The chemical problem at this site is how to cover a greasy patch while getting along with the charges around it. The target, a GAF domain-containing protein from Luteolibacter, presents leucines and a valine on its helices, bordered by acidic side chains and an arginine. The binder is a 75-residue minibinder. All structures and outcomes here are computed, so each verdict comes from a prediction rather than an assay.

Target sequence: MELPACSNTDRLEALRRYDILDSPKEEEFEKLVRLVTELFDVPIAAISFVDEHRQWFKAEVGLYCRETPLTCSICAHAVESGKELFVVRDASCDLRTTVNPAVTGSPHIRFYAGAVMRSPDGHALGTLLIVDRKPRELTEVEGRLLRTLARHVVLLVEARLGTSAAGN

Starting binder: SDLLALYRDIFFKATLKRVEKHFPDFKINPDFDYSALPEEEKRDISDFFRYTLRLWSRGRLTDDESIELFKIVIQ

The two are predicted to dock like this:
């Protein structure tokens, strides 16, 4: 296993406590991802949770799937990095991504920026990500905004848990 | 430190007046106290309001999308 943070038991337990994986589509997450595509002028955006063997999309634009194996996941590298923001300016030229199937094949990722969604107790759950098929820079303001929006996603996920717990 | 805090408060107040003028449906929570926030958060809120206004003025965001972002940033 070359992704020790992704397979970490404490992290996976934290992720599973939210009861978010495999949940139905919910409009507040869908609206946020659509807003993200407009704010950053990108064709692809998603809320990605990094599970043990897959990444799972709570909401996505431009990917046309609900999950992929971790071998296709740049978000898995973001979780491994320990960073709050993980940026690849050109995935075809970055050793972390040049052999990734999503880079060498469809959708031909070139630019990736992922702001890590971190639980209050410090676990990296996944990323709010943007992707483009052409190389790009992320400005400092854009990076801070993406991180602010990722923190908002965590608040939405926390709010789901509160209403679900009250129901039962 | 006090001078920088004063400049941030003045700039945000001006930005908020522009937002209220162009987005009459946006209502800031009366309990929101910008001047009491940590400086990093003040900077983020001010920059994000101005960023949103810029995109809106260029036709990149609708009124409703802009209002949604204002609400998210204030959280």
């Amino acid at each position: 296993m070359e992704l020790p943070a992704c397979s970490n038991t404490d992290r996976l337990e934290a992720l599973r406590r939210y009861d978010i994986l495999d949940s139905p589509k919910e409009e507040e997450f869908e609206k946020l991802v659509r807003l993200v595509t407009e704010l950053f002028d990108v064709p692809i955006a998603a809320i990605s949770f990094v599970d043990e063997h897959r990444q799972w999309f709570k909401a996505e634009v431009g990917l046309y799937c609900r999950e992929t194996p971790l071998t296709c996941s740049i978000c898995a590298h973001a979780v491994e990095s320990g960073k709050e923001l993980f940026v690849v300016r050109d995935a075809s030229c970055d050793l972390r991504t040049t052999v990734n199937p999503a880079v060498t094949g469809s959708p031909h990722i070139r630019f990736y920026a992922g702001a890590v969604m971190r639980s209050p107790d410090g676990h990296a759950l996944g990323t709010l990500l943007i992707v483009d098929r052409k190389p790009r820079e992320l400005t400092e303001v854009e990076g801070r905004l993406l991180r602010t929006l990722a923190r908002h996603v965590v608040l939405l996920v926390e709010a789901r848990l509160g209403t679900s717990a009250a129901g039962n | 430190s006090d001078l920088l805090a004063l400049y941030r408060d003045i700039f945000f107040k001006a930005t908020l007046k522009r937002v209220e003028k162009h987005f009459p449906d946006f209502k800031i929570n009366p309990d929101f106290d910008y001047s009491a926030l940590p400086e990093e958060e003040k900077r983020d809120i001010s920059d994000f309001f101005r960023y949103t206004l810029r995109l809106w003025s260029r036709g990149r965001l609708t009124d409703d999308e802009s209002i949604e972002l204002f609400k998210i940033v204030i959280q």

The binder meets the target through helix 2, helix 3 and the loop between them. Each step changes the best design so far, which I call the reference, and is compared with it.

The first step changes isoleucine 72 to valine, and the result is a predicted looser binder than the reference. Valine, in helix 3, still touches the target's Leu149 and His152, but binder Tyr51 loses its hydrogen bond to the backbone of target Leu39. The shorter side chain may let the interface settle differently.

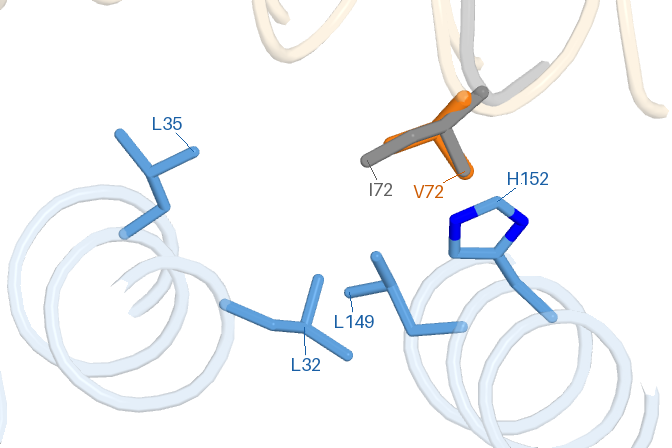
Isoleucine 72 to valine near target Leu149 and His152, with the old side chain gray, the new one orange and target residues blue. Here and below, any dashes link polar atoms that lie close in one sampled model; some don't hold up in repeat predictions, and the text doesn't count them.

Changing arginine 60 to glutamate should make binding much weaker. This loop arginine hydrogen-bonds to the backbone of target Glu38 and lies against Asp41. The variant has no reliable placement, plausibly because those acids repel a new negative charge.

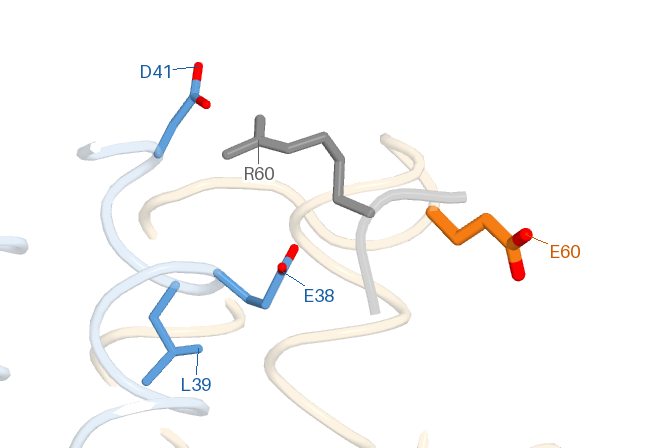
Arginine 60 to glutamate, overlaid on the earlier pose, beside target Glu38 and Asp41.

For aspartate 47 to asparagine, predicted binding heads sharply downward. The aspartate, in helix 2, forms a salt bridge with target Arg144, whereas asparagine makes no lasting contact. Their shapes are similar, which points to the charge.

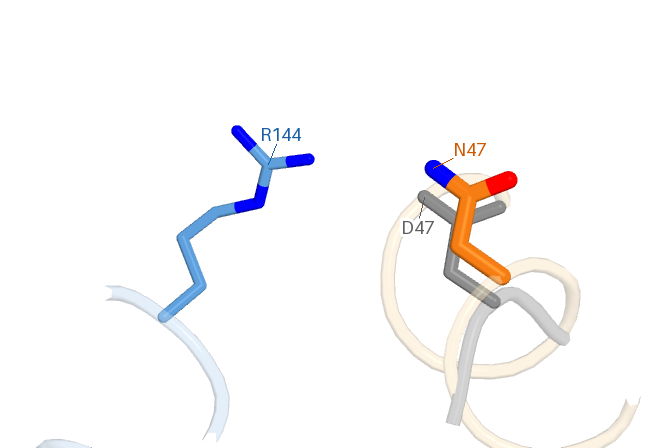
Aspartate 47 to asparagine beside target Arg144.

The isoleucine 72 to aspartate change seems to hurt badly in the model. Packing against target Leu149 and His152 gives way to an uncertain pose, probably because a carboxylate is costly to bury against leucine.

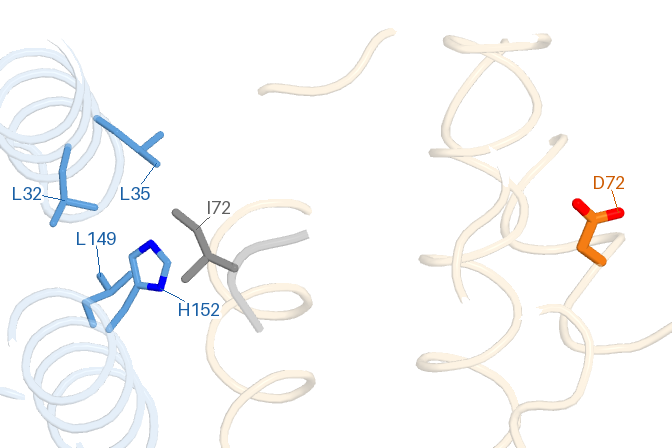
Isoleucine 72 to aspartate, overlaid on the earlier pose, near target Leu149 and His152.

When you change leucine 61 to isoleucine, predicted affinity rises. This loop residue keeps touching target Leu39 and now reaches Glu38, while binder Tyr51 picks up target Val141. Branching nearer the backbone may suit this spot. The variant becomes the reference.

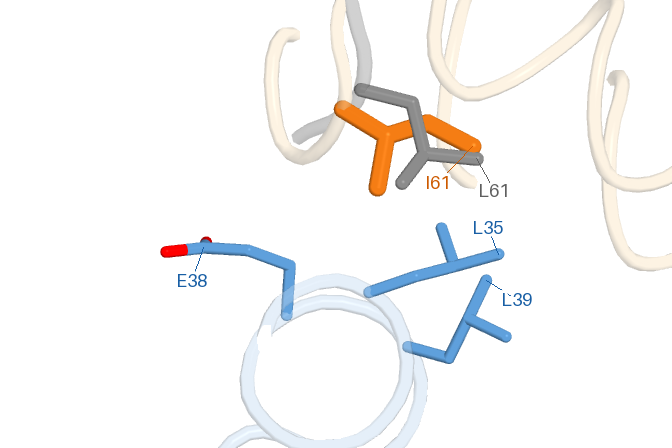
Leucine 61 to isoleucine near target Glu38 and Leu39.

The next step tests glutamate 65 to lysine, giving a far looser binder in the prediction. Lysine keeps this helix 3 position's contact with target Leu35 and adds a salt bridge to Glu38. However, binder Phe48 slips off target Val141 and Arg144, and Tyr51 also leaves Val141. The new ion pair may come at the expense of packing elsewhere.

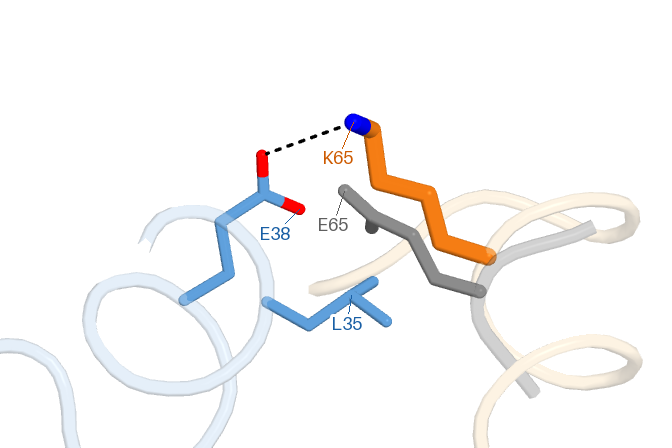
Glutamate 65 to lysine beside target Leu35 and Glu38.

Changing phenylalanine 48 to glutamate is expected to weaken binding greatly. The ring, on helix 2, rests against target Val141, Arg144, Leu145 and Thr148. Glutamate could in principle pair with the arginine, but it offers little nonpolar surface, and no convincing complex emerges.

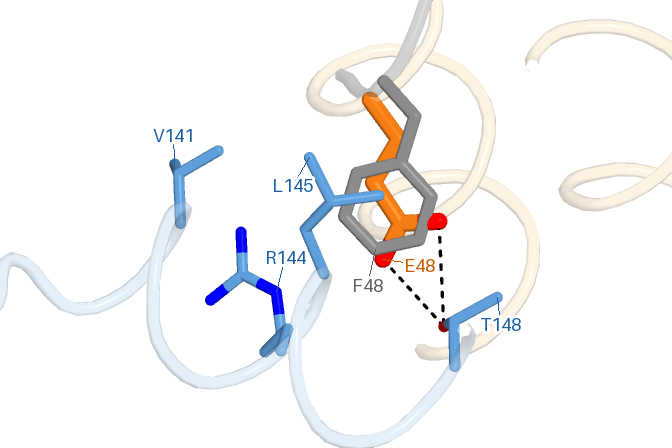
Phenylalanine 48 to glutamate among target Val141, Arg144, Leu145 and Thr148.

With phenylalanine 48 to arginine, the computed direction is steeply downward. The ring's packing is again replaced by an unreliable pose. Since both charges fare poorly, this patch probably needs a hydrophobic partner.

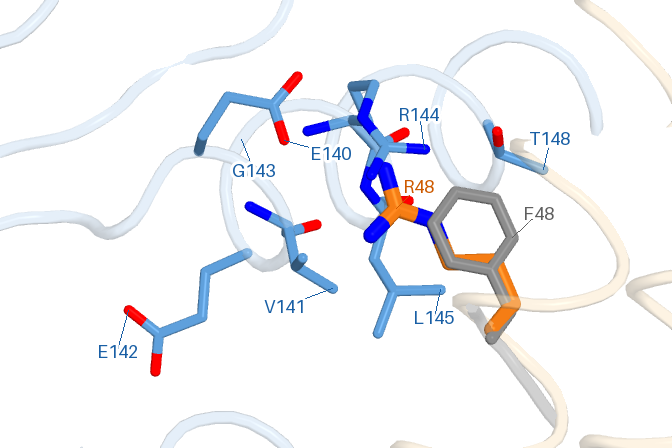
Phenylalanine 48 to arginine, overlaid on the earlier pose, near target Val141, Arg144 and Leu145.

Glutamate 65 to tyrosine appears to do heavy damage to predicted binding. Glutamate touches target Leu35, which might seem to invite a ring, yet the model cannot place this variant with confidence.

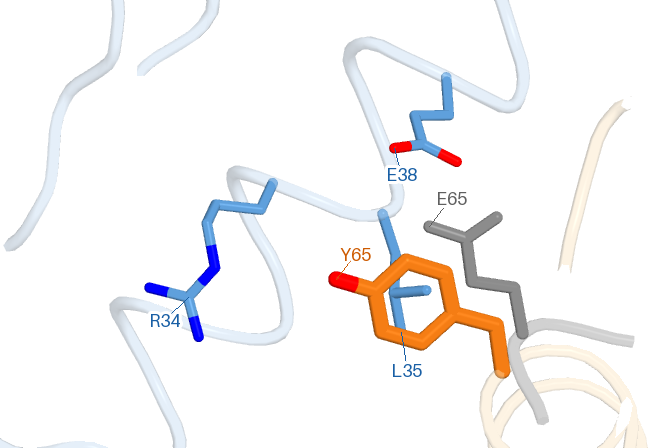
Glutamate 65 to tyrosine near target Arg34, Leu35 and Glu38.

Change isoleucine 72 to serine and modelled affinity falls a long way. No dependable pose remains. Serine is small and polar, so it presumably cannot cover target Leu149 and His152 as isoleucine does.

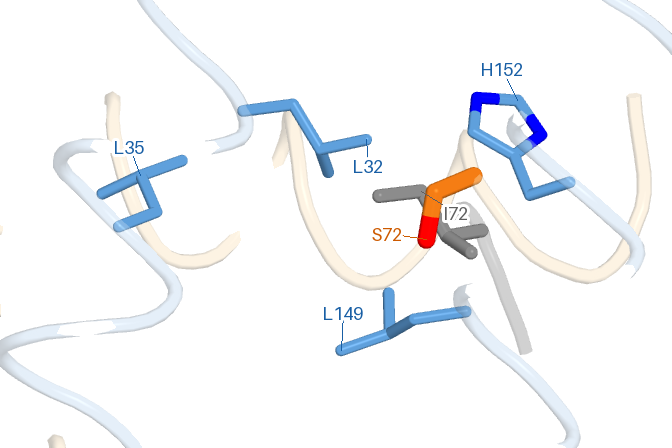
Isoleucine 72 to serine near target Leu149 and His152.

Next comes leucine 55 to lysine, which yields a much tighter predicted binder. Leucine, in helix 2, only leans on target Leu39. Lysine keeps that contact and adds a hydrogen bond to the same residue's backbone. Binder Asp47 also gains target Val141, and Tyr51 trades Val141 for Leu39. Lysine likely suits this edge because its carbon chain packs while its amine reaches a carbonyl in acidic surroundings. The reference now carries Ile61 and Lys55.

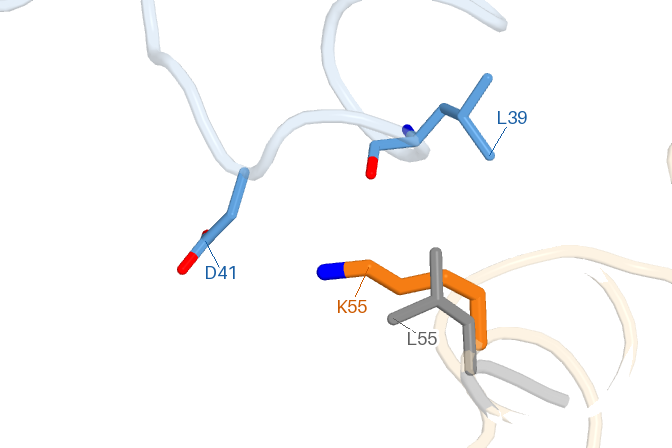
Leucine 55 to lysine near target Leu39 and Asp41.

Changing glutamate 68 to aspartate should loosen binding. In the reference, this helix 3 glutamate has no persistent partner. Aspartate gains a salt bridge with target Lys31, but binder Phe48 loses target Val141. An exposed ion pair may be worth less than that packing.

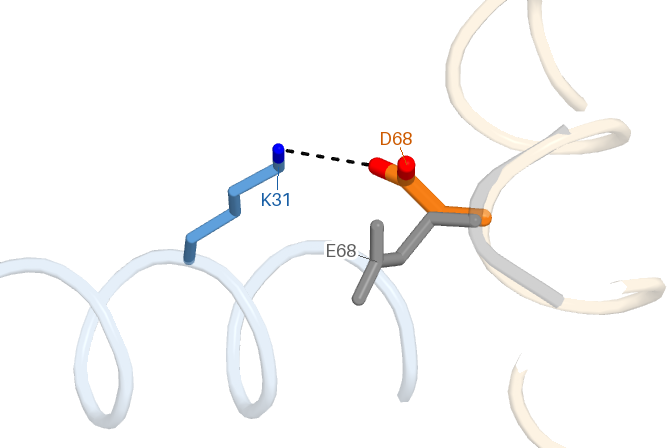
Glutamate 68 to aspartate beside target Lys31.

For isoleucine 72 to valine, now on the current reference, the predicted trend is strongly downward. Valine holds target His152 but loses Leu149, and the binder shifts. Its Phe48 leaves target Val141 and Arg144, and its Tyr51 loses the backbone hydrogen bond to Leu39. Isoleucine's extra carbon seems to help seat the whole interface.

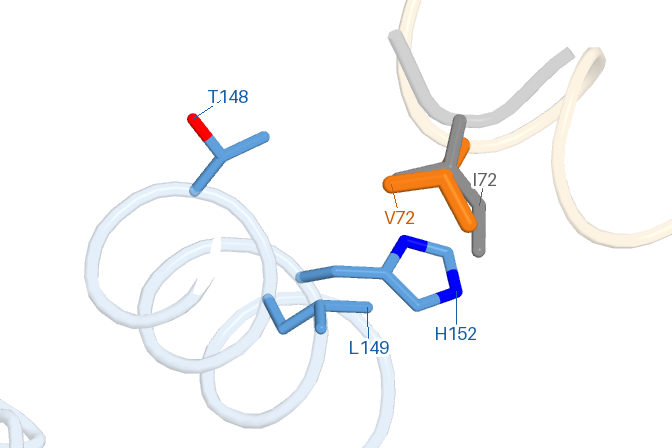
Isoleucine 72 to valine near target Thr148, Leu149 and His152.

Returning isoleucine 61 to leucine looks very harmful in the model. Both isomers touch target Glu38 and Leu39 here, so local contacts do not explain it. Farther away, binder Phe48 and Tyr51 suffer the same losses as in the previous step, suggesting that the shape of this loop residue helps position helix 2.

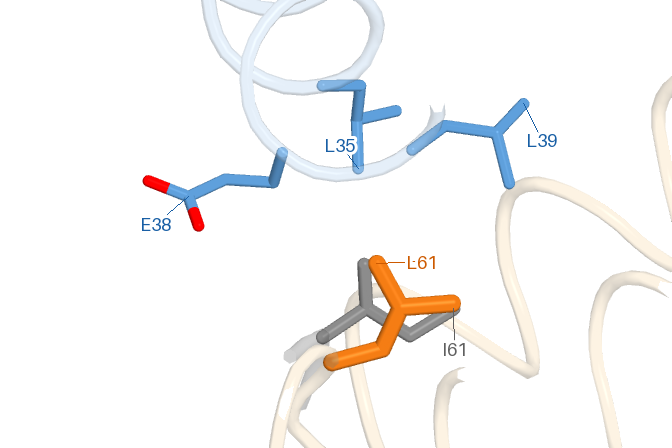
Isoleucine 61 to leucine near target Glu38 and Leu39.

When you change aspartate 47 to isoleucine, computed affinity drops sharply. Contact with target Val141 survives, but the salt bridge to Arg144 goes, as does a hydrogen bond from binder Tyr51 to target Glu142. A new bridge from binder Lys55 to target Asp41 does not compensate. As with asparagine, the missing charge is the likely cause.

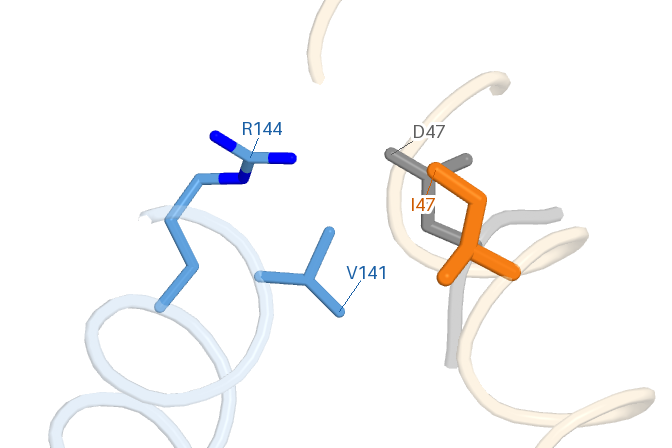
Aspartate 47 to isoleucine beside target Val141 and Arg144.

Glutamate 65 to isoleucine produces a far looser binder than the reference, by prediction. Although target Leu35 is a hydrophobic neighbor, the pose becomes uncertain. Lysine, tyrosine and isoleucine all remove an acid, which may be what matters, but the contact with Leu35 does not explain why.

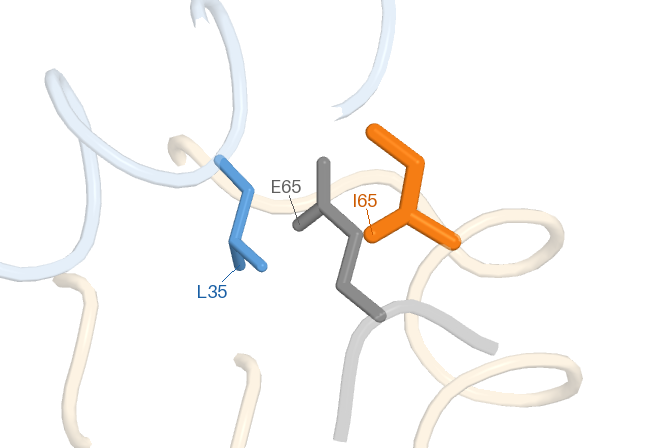
Glutamate 65 to isoleucine beside target Leu35.

Changing arginine 60 to asparagine should leave binding about the same. The arginine by now forms a salt bridge with target Asp41, while asparagine only grazes Glu38 and Asp41. Taken with the glutamate result, this suggests that avoiding negative charge matters more than supplying positive charge. The reference keeps arginine.

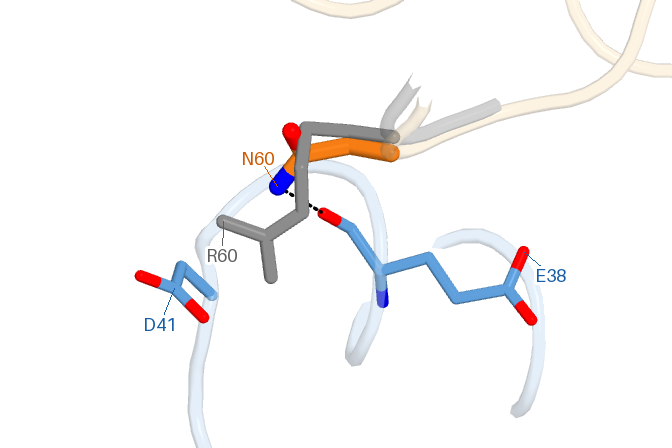
Arginine 60 to asparagine near target Glu38 and Asp41.

For arginine 43 to tryptophan, expected binding moves far downward. This helix 2 arginine lies against target Arg144 despite their like charges. Tryptophan removes that repulsion but leaves no trustworthy pose. Its bulk may not fit, though the contacts cannot settle the question.

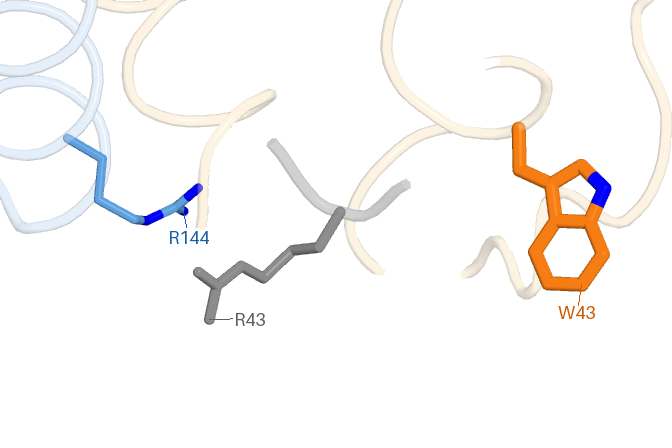
Arginine 43 to tryptophan, overlaid on the earlier pose, beside target Arg144.

The best design overall combines leucine 61 to isoleucine with leucine 55 to lysine. It is predicted to bind far better than the start, with a confidently modelled interface.

Final binder: SDLLALYRDIFFKATLKRVEKHFPDFKINPDFDYSALPEEEKRDISDFFRYTLRKWSRGRITDDESIELFKIVIQ

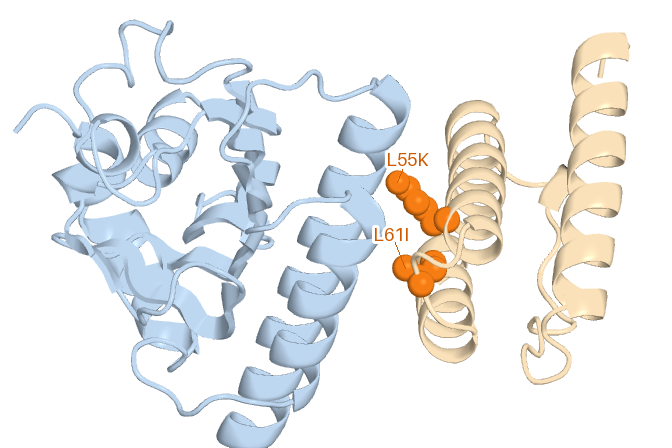
The final complex, with the target pale blue, the binder pale orange and the changed side chains as orange spheres.

For this target, the predictions favor a hydrophobic core held in place by particular polar contacts. The core needs a large nonpolar side chain like Phe48 against the target's Val141, Arg144, Leu145 and Thr148, and a full-length Ile72 against its Leu149 and His152. Target Arg144 calls for an acid at binder position 47, and also pairs with Asp44. Around target Leu39, the preferred binder residues are branched Ile61 and Lys55, which both packs and hydrogen-bonds. Binder Tyr51 and Leu69 contact that leucine too, though neither is varied here.

The predictions also favor keeping the binder's Arg43, Glu65 and Glu68, while its position 60 accepts arginine or neutral asparagine. Avoid charge at position 48, smaller or polar residues at 72, and an acid at 60. Judge any new salt bridge by the whole interface, since several appear here in variants whose predicted binding is weaker.